# Fitting a nanobody to a nucleotidyl transferase domain

The surface this nanobody covers is made of helices and neighbouring loops, with a hydrophobic patch lying between basic residues on one side and an acidic loop on the other. It belongs to a polymerase nucleotidyl transferase domain-containing protein.

Target sequence: METTDRIYSARAAYAALLESSLKRVVTVLSGLEGIKRISLVGSYARGRADLFTDLDILVVMDTDLSFIDRLRMLYPLLALPVDLDLLCYTPGELERMQDRPFIKHLRREEVVLYETSTS

Starting nanobody: EVQLVESGGGVVQPGGSLRLSCAASGSTLRNAVVAWYRQAPGKQRELVALINRHGSSDSADSVKGRFTISRVNAKDTVYLQMNSLRPEDTALYYCYMYRVGRSSYGTYWGQGTLVTVSS

A model of the two together, with the target as the first chain:
Amino acid sequence: METTDRIYSARAAYAALLESSLKRVVTVLSGLEGIKRISLVGSYARGRADLFTDLDILVVMDTDLSFIDRLRMLYPLLALPVDLDLLCYTPGELERMQDRPFIKHLRREEVVLYETSTS
Amino acid sequence: EVQLVESGGGVVQPGGSLRLSCAASGSTLRNAVVAWYRQAPGKQRELVALINRHGSSDSADSVKGRFTISRVNAKDTVYLQMNSLRPEDTALYYCYMYRVGRSSYGTYWGQGTLVTVSS
């Protein structure tokens, strides 16, 4: 009884941490030059949140940095109390990879959190 | 050559208010994510509040409702308004700027301004 109540309360507290962490991610990343889109993907985007759910974030940004250097830049900027997985592609990279199964999967589950109004 | 200069620290009684200012030389704050961090003796440096170039902000739970971060782009200055100060707010307060260019990125710290809350 007490153990069940503690698990339920812990899940609710962790869901609140995920939500506040998501706000922090959007606030920080949307302020960076070159950012075109920020999206939630993965388990949380599908509405599945449990005690160990990662935040999976797709970032689309104009940059000349390498794929690895983008992540080295972005991760230290986001000190979150939850686990975070980042993918960062340029618009051109996504267009070039649009037919790959992994990219198609990301696009199907993508929940856009921030997007510049451009054409 | 980029320097961040904080001002506005001082000694104040519990319940009092202070406004901290951060300005940059050799660069501008307009296109950056700017944050305030603080470090009390014997503790790790912690985020207090941040604001992006569009004016969206977020703050630590411990200061929500009491501290407000803002920017005035005409003055190229970021402020931290601290109200209802408590002894646990005593710390060295640092301005932090994160800037992203197309091929590079940089982080910058100020020297800090001391806030002491004591009766």

Every structure and outcome here is computed, and none is measured. Numbering is sequential along each chain, and replacements are always in the binder.

## Mutant 1

True or false: Val33 to Ala with Ser56 to Glu would outperform the starting design.

Prediction: False, it would do far worse. Val33 in CDR1 grazes target Val28, Gly31 and Leu32, and Ser56 in CDR2 grazes target Thr27. The mutant has no reliable pose, so the cause is unclear.

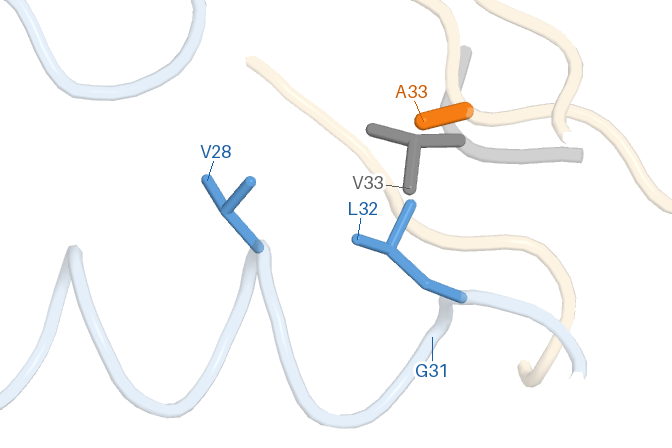
Val33 to Ala near target Val28, Gly31 and Leu32, with the old side chain gray, the new orange and target residues blue. Here and below, any dashes link polar atoms that lie close in one sampled model; only those that persist from model to model count as bonds in the text.

## Mutant 2

Do Val33 to Ile, Ser56 to Asn and Arg102 to Pro enhance affinity over the start?

Prediction: No, computed affinity is diminished, and the pose is uncertain. Arg102 in CDR3 holds target Asp64 through a salt bridge and a backbone hydrogen bond. Proline lacks both the charge and a backbone NH, which may contribute.

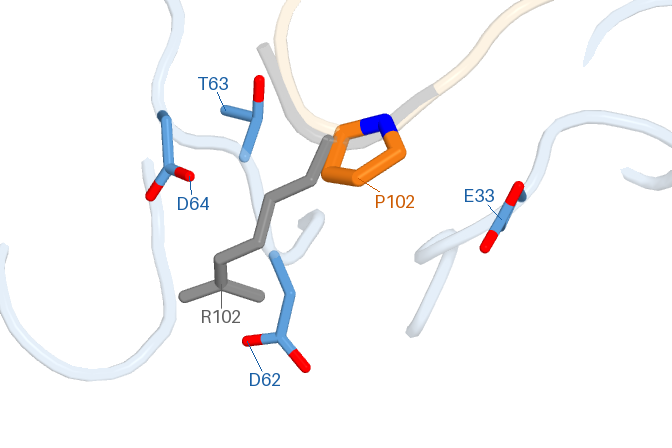
Arg102 to Pro beside target Asp62, Thr63 and Asp64.

## Mutant 3

How does binding respond to Tyr98 to Asp with Arg102 to Tyr?

Prediction: Modelled binding is severely impaired, with no dependable placement. Tyr98 in CDR3 rests against target Leu32, Met73 and Leu77, where burying a carboxylate is probably costly. Tyrosine at 102 also cannot form a salt bridge.

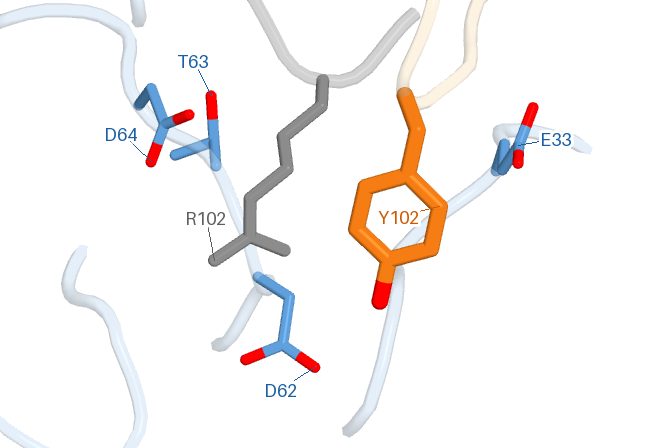
Arg102 to Tyr, overlaid on the earlier pose, near target Asp62 and Asp64.

## Mutant 4

Would Arg53 to Lys, Ser57 to Thr and Val100 to Pro be preferred over the start?

Prediction: No, the start is expected to bind far better. In CDR2, Arg53 meets target Gly31 and Ser57 skims target Lys23 and Thr27. Val100 nestles against target Leu32 and Met73, and proline might distort CDR3 there, though no trustworthy pose shows this.

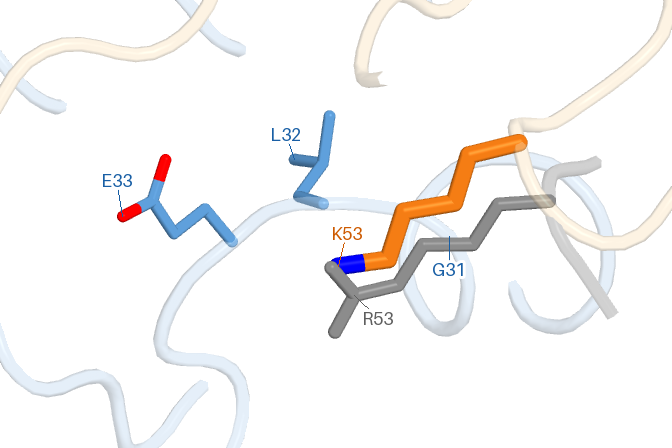
Arg53 to Lys near target Gly31, Leu32 and Glu33.

## Mutant 5

After Ser103 to Asn and Tyr105 to Arg, does the nanobody bind more or less avidly?

Prediction: Far less avidly in the model, which finds no settled pose. In CDR3, Ser103 hydrogen-bonds to target Asp64, while Tyr105 covers target Leu65 and Met73, a greasy pair that probably suits a ring better than a charge.

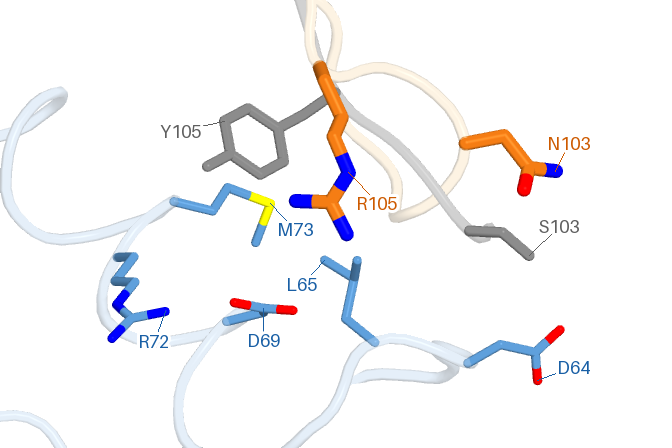
Tyr105 to Arg and Ser103 to Asn, overlaid on the earlier pose, near target Asp64, Leu65 and Met73.

## Mutant 6

True or false: Asn52 to Ala, Tyr98 to Arg and Ser104 to Trp would outperform the start.

Prediction: False, they would fall far short, leaving the pose unresolved. Alanine cannot make Asn52's hydrogen bonds to target Ser30 and the Thr27 backbone. Arginine brings charge to the hydrophobic patch, and tryptophan adds bulk where Ser104 brushes target Leu65. Any of these could hurt.

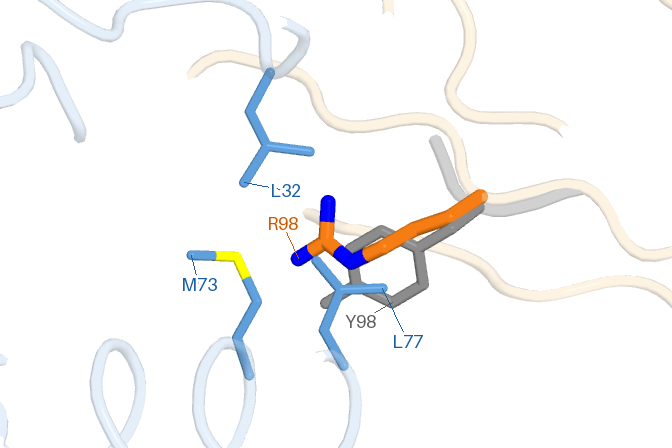
Tyr98 to Arg, overlaid on the earlier pose, near target Leu32, Met73 and Leu77.

## Mutant 7

Do Val33 to Thr, Leu50 to Phe and Ser103 to Tyr enhance affinity?

Prediction: No, computed affinity drops sharply. Leu50 in CDR2 fits against the target helix at Arg24, Thr27 and Val28. Phenylalanine may crowd it, but without a credible pose this remains a guess.

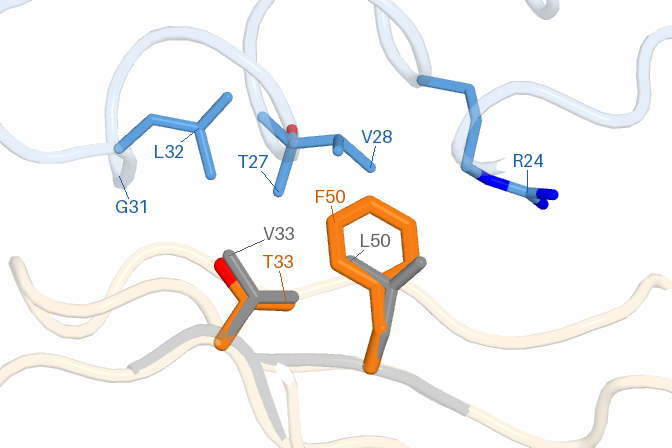
Leu50 to Phe and Val33 to Thr, overlaid on the earlier pose, near target Arg24, Thr27 and Val28.

## Mutant 8

What is the binding outcome of Tyr96 to Pro, Arg102 to Tyr and Ser103 to Thr?

Prediction: Modelled binding is greatly impaired, and no clear pose emerges. Tyr96 only skims target Leu77, but proline could disturb the base of CDR3. Arg102's positive charge is also gone.

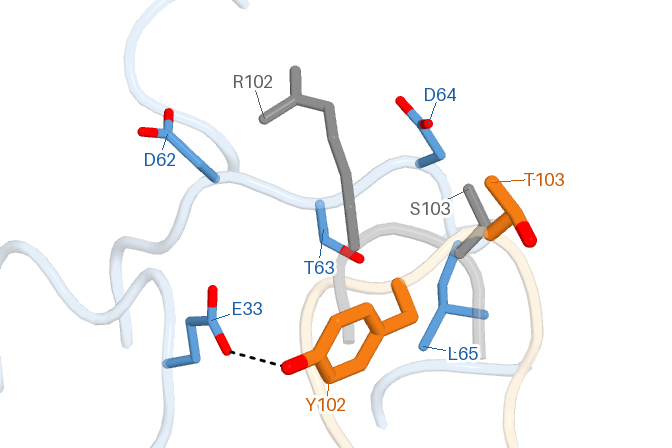
Arg102 to Tyr and Ser103 to Thr near target Asp62, Asp64 and Leu65.

## Mutant 9

Would Tyr98 to Asn with Tyr105 to Arg be preferred for engaging the target?

Prediction: No, the start is expected to bind far better. Both rings flanking target Met73 give way to polar side chains, plausibly sacrificing hydrophobic packing, although the mutant cannot be placed reliably.

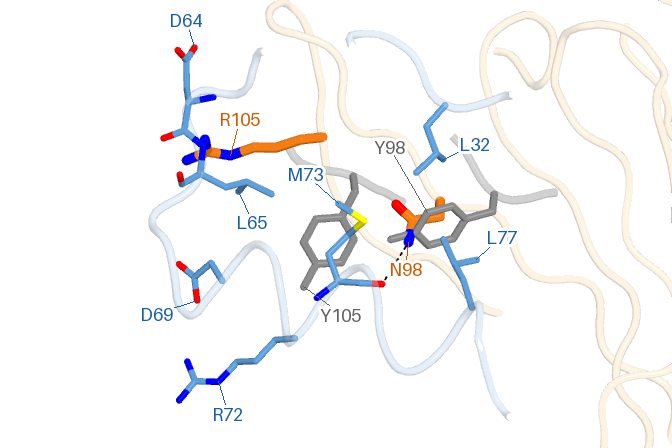
Tyr98 to Asn and Tyr105 to Arg near target Leu32, Leu65, Met73 and Leu77.

## Mutant 10

After Asn52 to Gln, Ser57 to Asp and Tyr98 to Phe, is binding more or less avid?

Prediction: Far less avid, the model suggests, with a doubtful pose. Glutamine's extra length may misplace the hydrogen bonds from 52, and phenylalanine cannot make Tyr98's bond to the target Met73 backbone. Their effects cannot be separated from that of Asp57.

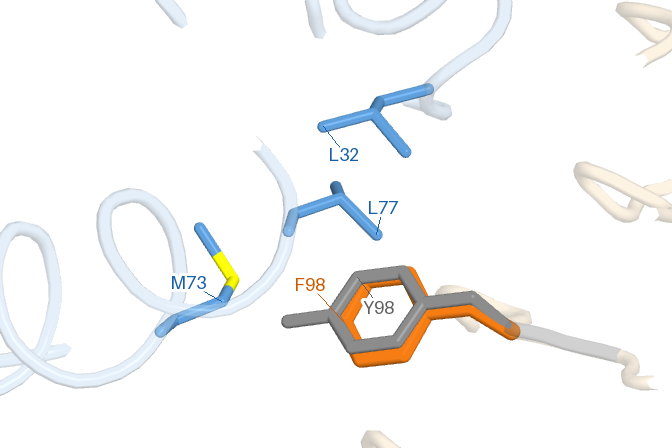
Tyr98 to Phe, overlaid on the earlier pose, near target Leu32, Met73 and Leu77.

## Mutant 11

True or false: Arg53 to Pro, Ser59 to Gly and Ser103 to Asp would outperform the start.

Prediction: False, the two would roughly tie. Pro53 still meets target Gly31, and Gly59, like serine, grazes target Arg24. Asp103 loses the hydrogen bond to target Asp64, perhaps offset by binder Leu47 settling against target Arg24. The start remains the best design so far.

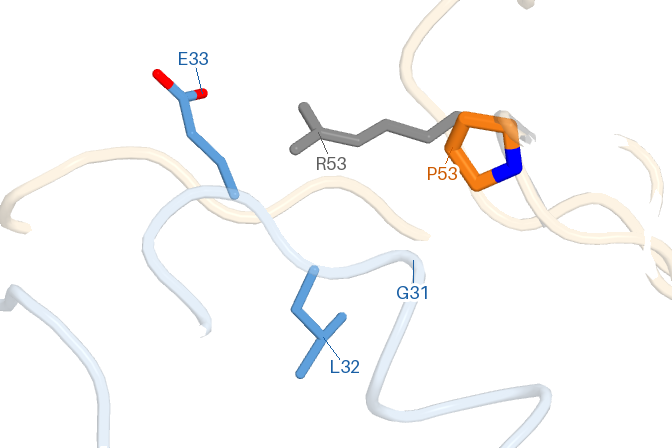
Arg53 to Pro near target Gly31, Leu32 and Glu33.

## Mutant 12

Do Val33 to Leu, Arg53 to Ser and Ser56 to Asp enhance affinity?

Prediction: Yes, computed affinity is enhanced, and all three carry forward. The longer Leu33 presses against target Val28, which valine scarcely reaches. Ser53 trades packing against target Gly31 for a hydrogen bond to its backbone, while Asp56 only brushes target Thr27 and Ser30. Either firmer contact could explain the gain.

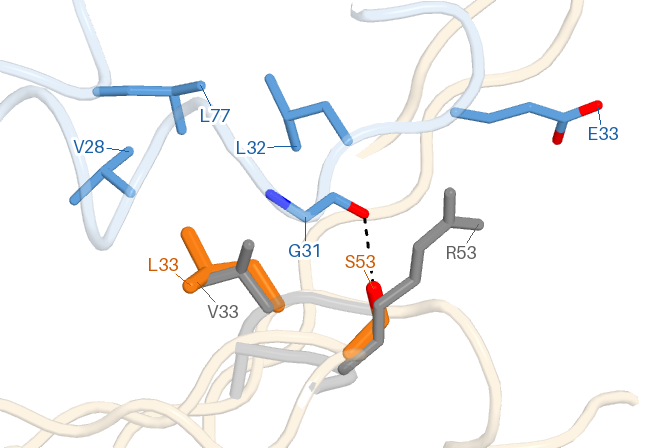
Val33 to Leu and Arg53 to Ser near target Val28 and Gly31.

## Mutant 13

How does binding respond to Leu33 to Ala with Tyr105 to Met?

Prediction: Modelled binding falls far below the best design so far, with no convincing pose. Alanine is probably too short to reach target Val28, and flexible methionine may cover target Leu65 and Met73 less well than a ring.

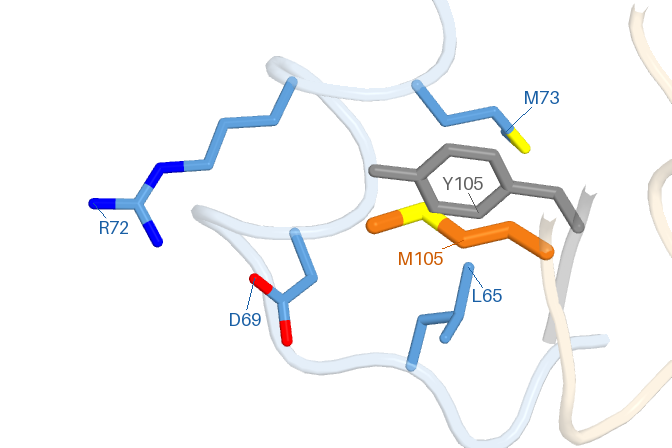
Tyr105 to Met near target Leu65 and Met73.

## Mutant 14

Would Ser57 to Thr with Gly101 to Thr be preferred over the best design so far?

Prediction: Yes, it is expected to bind better, and both replacements stay. Contacts remain marginal, 57 with target Lys23 and Thr27, and 101 with target Glu33. Binder Arg102 now also leans on target Thr63, perhaps because replacing glycine steadies CDR3.

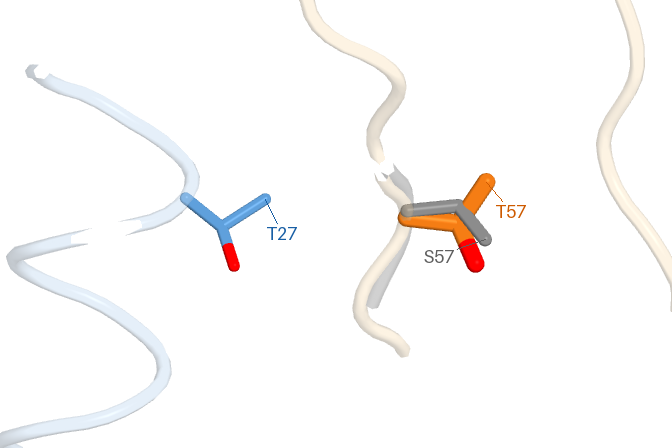
Ser57 to Thr beside target Thr27.

## Mutant 15

After Tyr98 to Phe alone, does the nanobody bind more or less avidly?

Prediction: More avidly in the model, so Phe98 is kept. The hydrogen bond to the target Met73 backbone disappears, but the ring still contacts target Leu32, Met73 and Leu77, and binder Val100 now reaches target Met61. This patch seems to favor a nonpolar ring, suggesting that mutant 10 suffers from its other replacements or its different background.

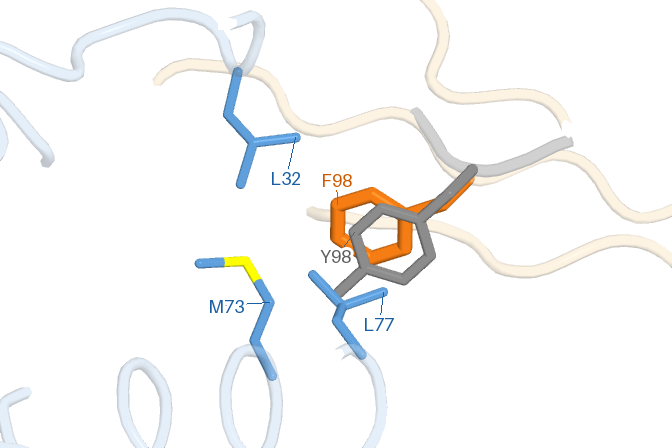
Tyr98 to Phe near target Leu32, Met73 and Leu77.

## Mutant 16

True or false: Asp58 to Pro with Ser59 to Asn would outperform the best design so far.

Prediction: False, it would do far worse. Asp58 forms salt bridges with target Lys23 and Arg24, whereas proline merely rests on target Thr27. Position 59 loses its backbone hydrogen bond to target Arg24. Binder Leu50, Asn52 and His54 also lose contacts, suggesting that CDR2 shifts.

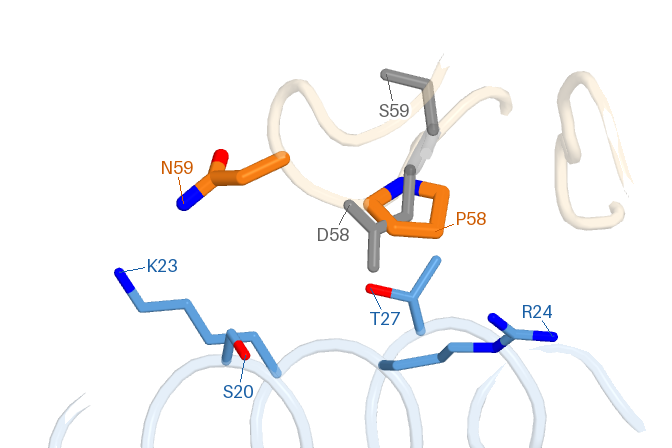
Asp58 to Pro and Ser59 to Asn near target Lys23, Arg24 and Thr27.

## Mutant 17

Do Thr101 to Val and Arg102 to Trp enhance affinity?

Prediction: No, computed affinity is diminished. Trp102 keeps the backbone bond with target Asp64 but loses arginine's salt bridges to target Asp62 and Asp64 and its hold on target Thr63, a likely cost. Val101 makes no lasting contact, though binder Val100 gains one with target Glu33.

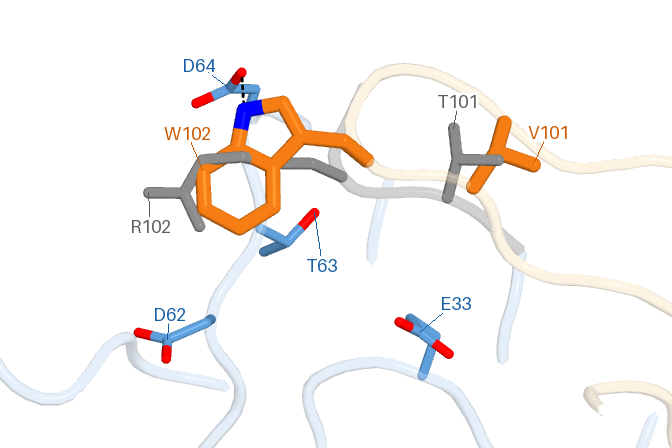
Arg102 to Trp and Thr101 to Val near target Glu33, Asp62 and Asp64.

## Mutant 18

What is the binding outcome of Thr107 to Ser?

Prediction: Modelled binding is essentially unchanged, so Thr107 stays. Neither residue at this CDR3 position steadily touches the target, and binder Arg102's lost packing against target Thr63 appears to matter little.

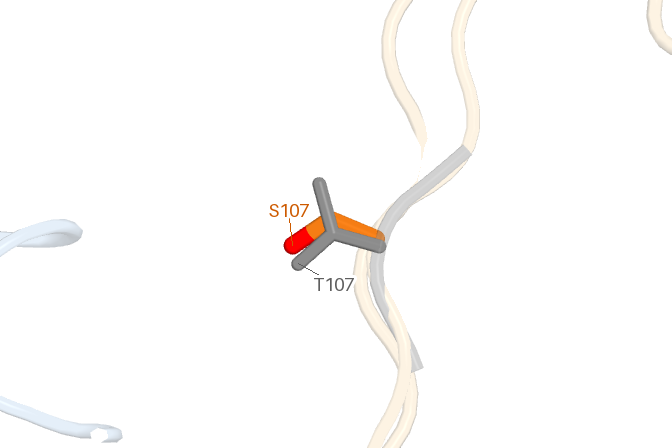
Thr107 to Ser, with no target residue close enough to draw.

## What this target wants

The best design overall is mutant 15, predicted to bind far better than the start. It carries Val33 to Leu, Arg53 to Ser, Ser56 to Asp, Ser57 to Thr, Tyr98 to Phe and Gly101 to Thr.

Final sequence: EVQLVESGGGVVQPGGSLRLSCAASGSTLRNALVAWYRQAPGKQRELVALINSHGDTDSADSVKGRFTISRVNAKDTVYLQMNSLRPEDTALYYCYMFRVTRSSYGTYWGQGTLVTVSS

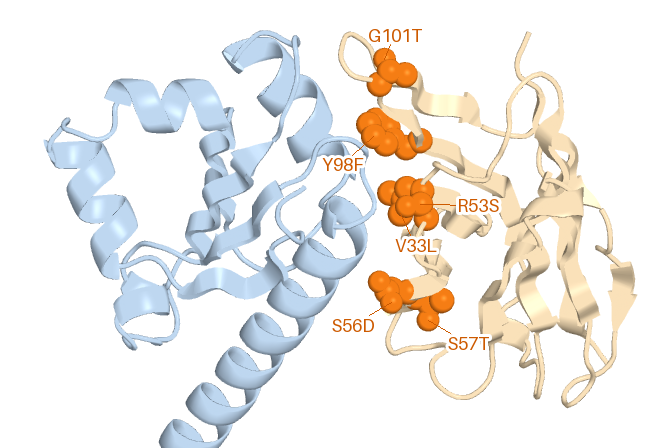
The final complex, with the target pale blue, the binder pale orange and side chains that differ from the start as orange spheres.

The predictions favor hydrophobic side chains in the centre: binder Leu33 and Leu50 against target Val28, and binder Phe98, Val100 and Tyr105 around target Met73. At the edges they favor complementary charges, with binder Asp58 facing target Lys23 and Arg24, and binder Arg102 facing target Asp62 and Asp64. The binder's short, polar Asn52 and Ser53 supply hydrogen bonds.

They disfavor charged or small polar residues on the hydrophobic patch, alanine at binder position 33, loss of Arg102 or the ring at 105, and proline at 58, 96, 100 or 102. These warnings are inferred from combined replacements, and only the gain from Phe98 is isolated.